# Designing a minibinder against a DUF6378 protein

The target is a DUF6378 domain-containing protein from Bacillota, and the sequence used may be just one domain of it. The binding site is almost entirely helical, mixing nonpolar and aromatic side chains with charged ones. The binder has 65 residues and forms two helices.

Target sequence: MKRAEFLESVGKILEDRERQYGPPDGVFEAIAQMISAYLTERLGIPVTVTKSDVAVIQIINKIARIGVNVEHIDSWADIVGYAACGVEAGNIGEPTERG

Starting binder: SRRRKRTFERILRQAERVKRELERMIAEARANGDPDAAIENLTDIKAGVEAFIALLREQLEEEAQ

Nothing here was tested at the bench: all structures and binding outcomes are computed predictions. Each round makes substitutions in the working design, the best binder so far, and is compared with it.

## Round 1: A37V, A38I, N41D

In binder helix 2, A37, A38 and N41 rest against target D74, Y21 and D78, respectively. What do two larger nonpolar side chains and an acid do here?

Result: The variant is predicted to bind better and becomes the working design. V37 stays against target D74, I38 reaches I13 as well as Y21, and D41 forms a salt bridge with K62 and a hydrogen bond to Y82. These gains may outweigh repulsion from nearby target D78, though no single substitution can be credited.

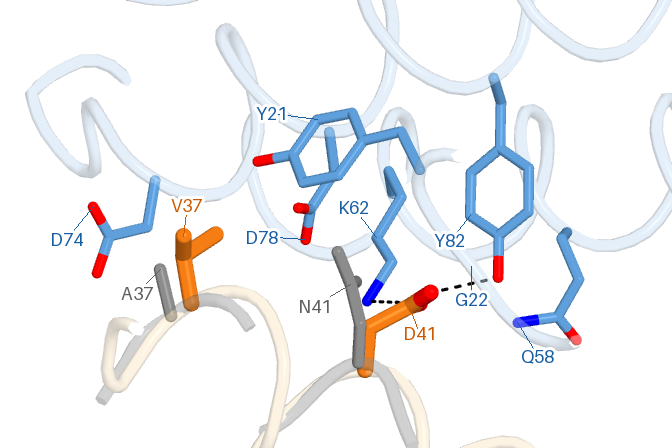
N41D and A37V near target K62, D74, D78 and Y82, with old side chains gray, new ones orange and target residues blue. Each close-up shows one of several predicted models, with close polar atoms joined by dashes; the text follows the consensus of the predictions, so the two can differ.

## Round 2: V49Y

Binder V49, in helix 2, touches target I31. How does a large aromatic ring fare in its place?

Result: This is predicted to weaken binding sharply, and no reliable complex emerges. Tyrosine may be too bulky for the space.

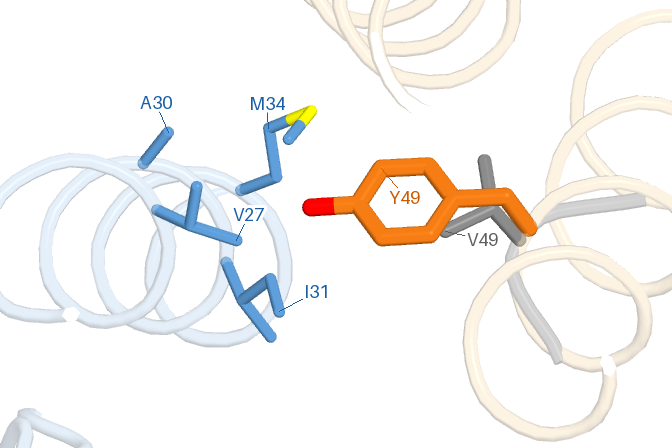
V49Y beside target V27, A30, I31 and M34.

## Round 3: R4Q, D44Y, L56V

Binder R4, in helix 1, forms a salt bridge and a backbone hydrogen bond with target E41. In helix 2, D44 pairs with target K62 and R65, and L56 leans on target Y38. What follows from removing both charges and shortening the leucine?

Result: The variant is predicted to bind far worse, with no trustworthy placement. Lost salt bridges are a plausible cause, but the three effects cannot be separated.

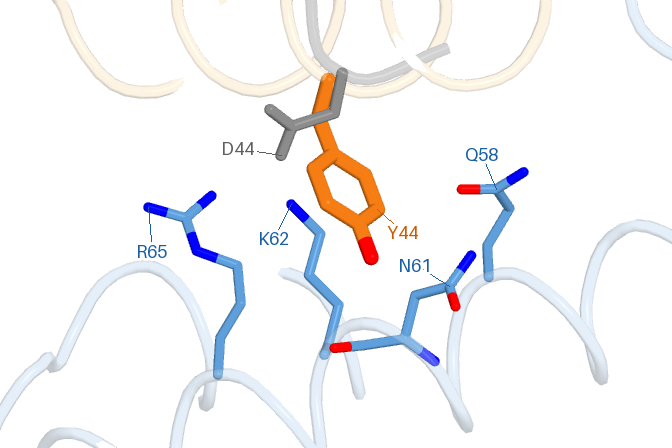
D44Y near target Q58, N61, K62 and R65.

## Round 4: I38L, E40D, L56F

Along binder helix 2, I38 contacts target I13 and Y21, E40 pairs with target R65, and L56 meets target Y38. What happens when each changes shape but keeps its broad chemistry?

Result: Together they are predicted to weaken binding greatly, leaving the binder's position uncertain. Reach and shape may matter even within a chemical class, though the responsible change is unknown.

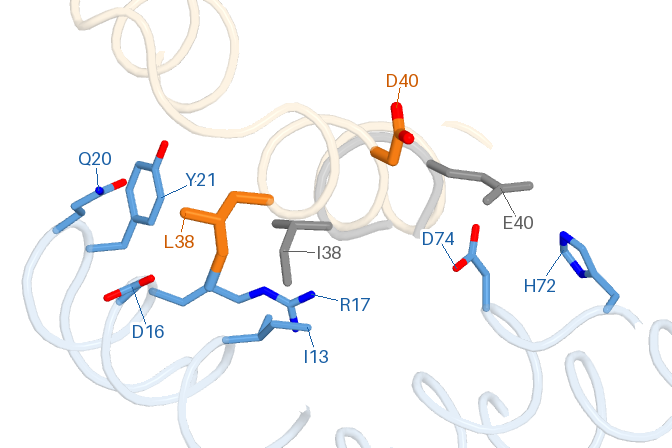
I38L and E40D near target I13, R17, Y21, H72 and D74.

## Round 5: I11D, E28Q, Q59R

In binder helix 1, I11 nestles against target M34, A37 and Y38, while E28 has no steady partner. Q59, in helix 2, grazes target R42. How does changing the charge at all three play out?

Result: This design is predicted to bind much worse and has no dependable binding geometry. Burying an acid at position 11 is the likeliest cost, although it is not tested alone.

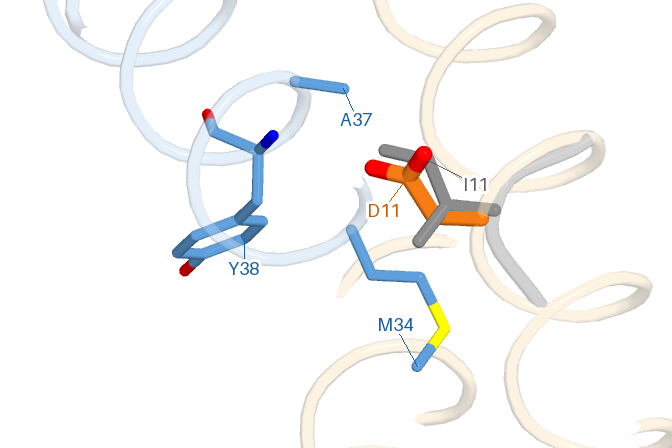
I11D, with the variant laid onto the earlier design's pose, beside target M34, A37 and Y38.

## Round 6: Q14M

Binder Q14, in helix 1, lies against target M34. What does a less polar side chain of similar length do?

Result: Predicted binding is about the same, so Q14 stays. Methionine adds contacts with target A30 and Q33, but they bring no evident benefit.

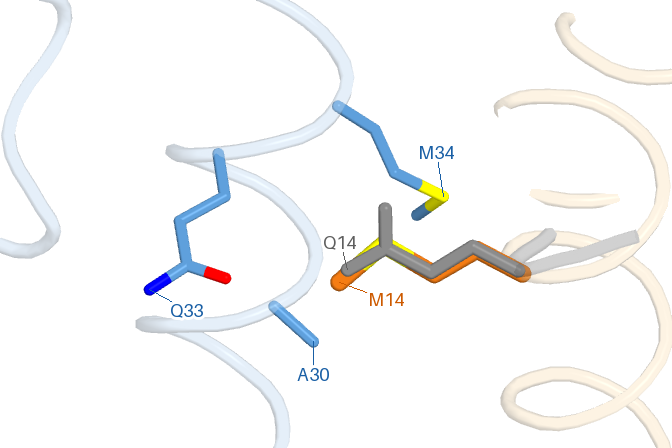
Q14M beside target A30, Q33 and M34.

## Round 7: I45Q

Binder I45, in helix 2, sits against target P23 and F28. How does a polar amide compare?

Result: The substitution is predicted to strengthen binding and is carried forward. Q45 hydrogen-bonds to target Y82. Binder E28 and N32 now engage target Y21, while binder A15, I38 and V49 lose contacts with target M34, Y21 and I31, respectively. The gain may come from both the new bond and this resettling of the interface.

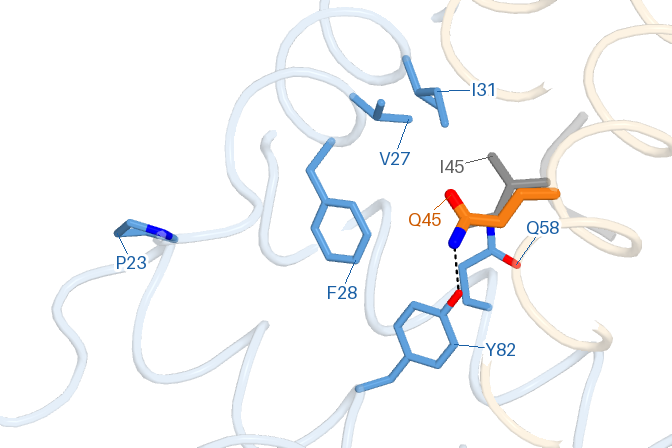
I45Q among target P23, F28, Q58 and Y82.

## Round 8: V18L

Binder V18, in helix 1, touches target M34. What does one more carbon change?

Result: The variant is predicted to bind about as well, and V18 remains. Leucine also reaches target V27 and I31, so there seems to be room here but little reward for filling it.

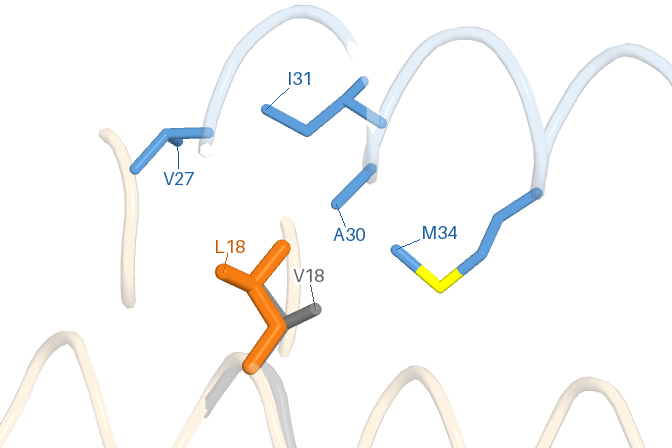
V18L beside target V27, A30, I31 and M34.

## Round 9: E40I

Binder E40 forms a salt bridge with target R65 and now also a hydrogen bond to H72, but lies close to the like-charged D74. How does a branched nonpolar residue fare?

Result: It is predicted to bind worse. I40 only brushes target H72 and D74, suggesting that the two polar bonds are worth more than any relief from repulsion.

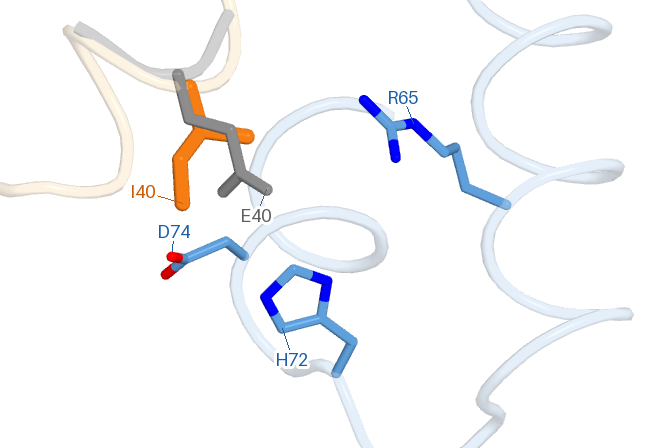
E40I near target R65, H72 and D74.

## Round 10: F8V, A15S, E21Y

In binder helix 1, F8 rests on target Y38 and E41, while A15 and E21 just skim target M34 and V27, respectively. What comes of changing all three?

Result: The combination is predicted to weaken binding severely, with no credible docking. Losing the ring at position 8 may contribute, but the other two substitutions could as well.

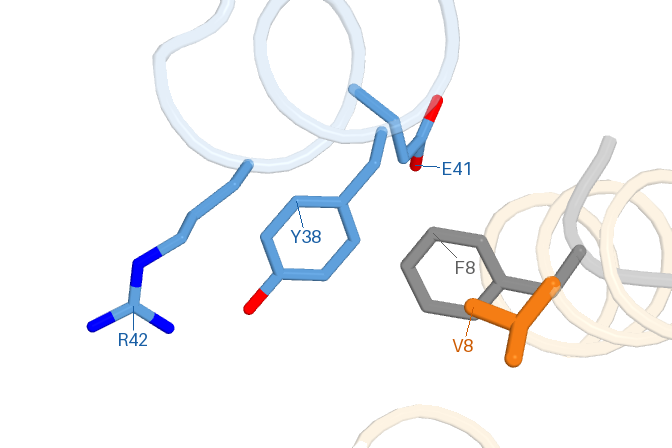
F8V beside target Y38, E41 and R42.

## Round 11: D41V

Binder D41 pairs with target K62 and hydrogen-bonds to Y82, close to the acidic D78. What does valine do in this setting?

Result: The design is predicted to bind far worse. V41 contacts target P23 instead, and binder E28, N32 and D34 all lose their hold on target Y21. A few new nonpolar contacts elsewhere do not compensate, so the aspartate probably helps anchor this whole region.

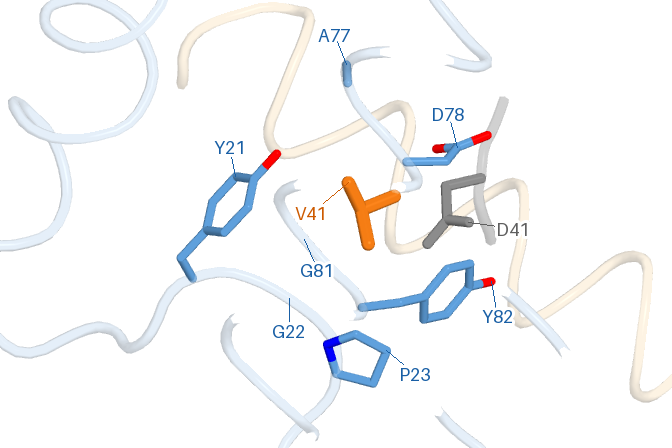
D41V near target Y21, P23, D78 and Y82.

## Round 12: D36S

Binder D36, early in helix 2, makes only glancing contact with target D74. Does removing its charge matter?

Result: Predicted binding is essentially unchanged, and D36 is kept. Serine is just as peripheral, which suggests that any repulsion here is minor.

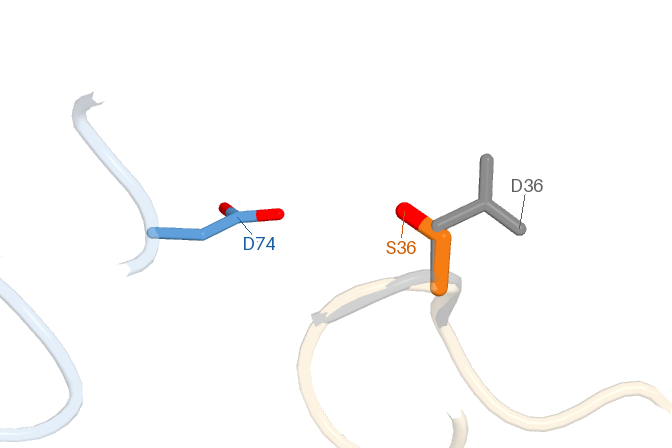
D36S near target D74.

## Round 13: L42F

Binder L42, in helix 2, lightly touches target R17. What is the effect of an aromatic ring?

Result: The variant is predicted to bind much as before and is not adopted. F42 lies against target R17 and Y21, binder D41 gains a salt bridge to R17, and the backbone of binder A29 hydrogen-bonds to Y21. Binder I38 loses its contact with R17, which may offset some of this.

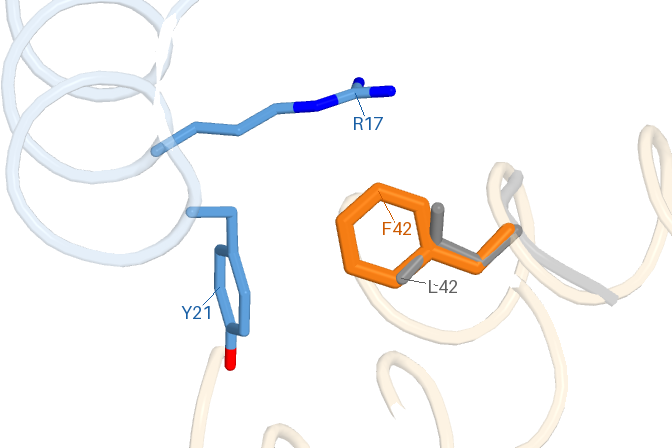
L42F beside target R17 and Y21.

## Round 14: F8L

Binder F8 lies against target Y38 and E41. How does leucine, nonpolar but ringless, compare?

Result: This is predicted to weaken binding. L8 hardly reaches target E41 and no longer meets Y38. Binder R4 loses its hydrogen bond to the target E41 backbone, and binder I11 loses contact with target M34. The ring probably helps seat this end of helix 1.

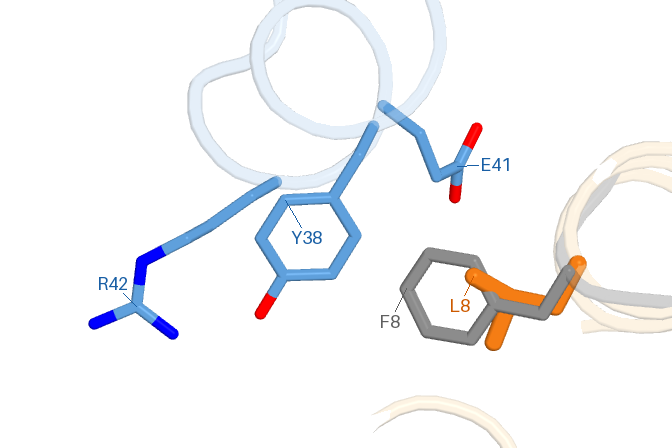
F8L beside target Y38, E41 and R42.

## Round 15: Q14M, E16Q, V18L

In binder helix 1, Q14 and V18 touch target M34, and Q14 now also hydrogen-bonds to target Q33. E16 has no consistent partner. What do the three substitutions do together?

Result: No clear change in binding is predicted, and the working design stands. M14 contacts target Q33 and M34 without the hydrogen bond, L18 meets V27, A30 and I31, and Q16 remains unengaged. Extra nonpolar bulk again seems merely tolerated.

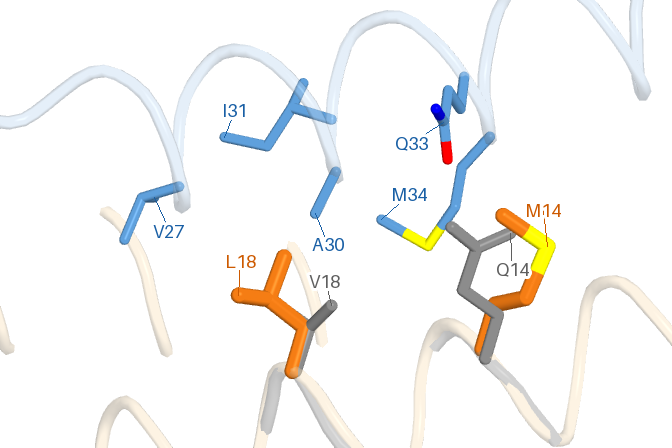
V18L and Q14M near target V27, A30, I31, Q33 and M34.

## Round 16: E40F

Binder E40 bonds with target R65 and H72, next to D74. How does a broad aromatic side chain fare there?

Result: The variant is predicted to bind worse, even though F40 spreads across target K62, R65, H72, D74 and D78. As with isoleucine, nonpolar contact appears to be a poor substitute for the acid's bonds in this charged patch.

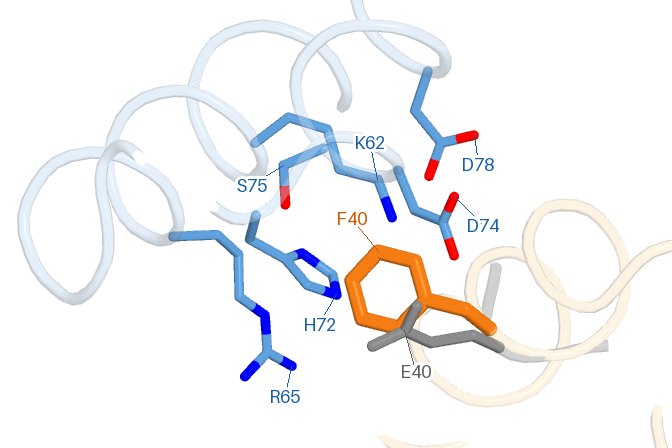
E40F among target K62, R65, H72, D74 and D78.

## The final design

The best design comes from round 7 and carries A37V, A38I, N41D and I45Q. It is predicted to bind far better than the starting binder, with a confidently modelled interface.

Final binder: SRRRKRTFERILRQAERVKRELERMIAEARANGDPDVIIEDLTDQKAGVEAFIALLREQLEEEAQ

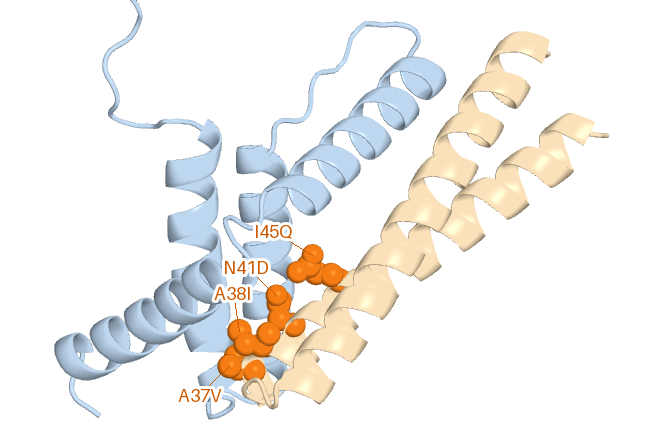
The whole final complex, with the target pale blue, the binder pale orange and side chains that differ from the start as orange spheres.

## What this target wants from a binder

The predictions favor polar side chains in the middle of binder helix 2: glutamate at 40 for target R65 and H72, aspartate at 41 for target K62 and Y82, and glutamine at 45 for target Y82. Binder D44 adds salt bridges to target K62 and R65, while V37 and I38 supply nonpolar contact, though none of these three is tested alone.

Across target M34, A37 and Y38, the models favor a nonpolar face built from binder F8, I11, F52, L55 and L56, with the clearest evidence for the ring at 8. Binder R3 and R4 complement target E41 nearby.

The changes to avoid are nonpolar residues at binder 40 or 41, a smaller side chain at 8, tyrosine at 49 and probably a charge at 11. The substitutions tried at 14, 18, 36 and 42 make little predicted difference. On this surface, well-matched charges and hydrogen bonds appear to count for more than added contact alone.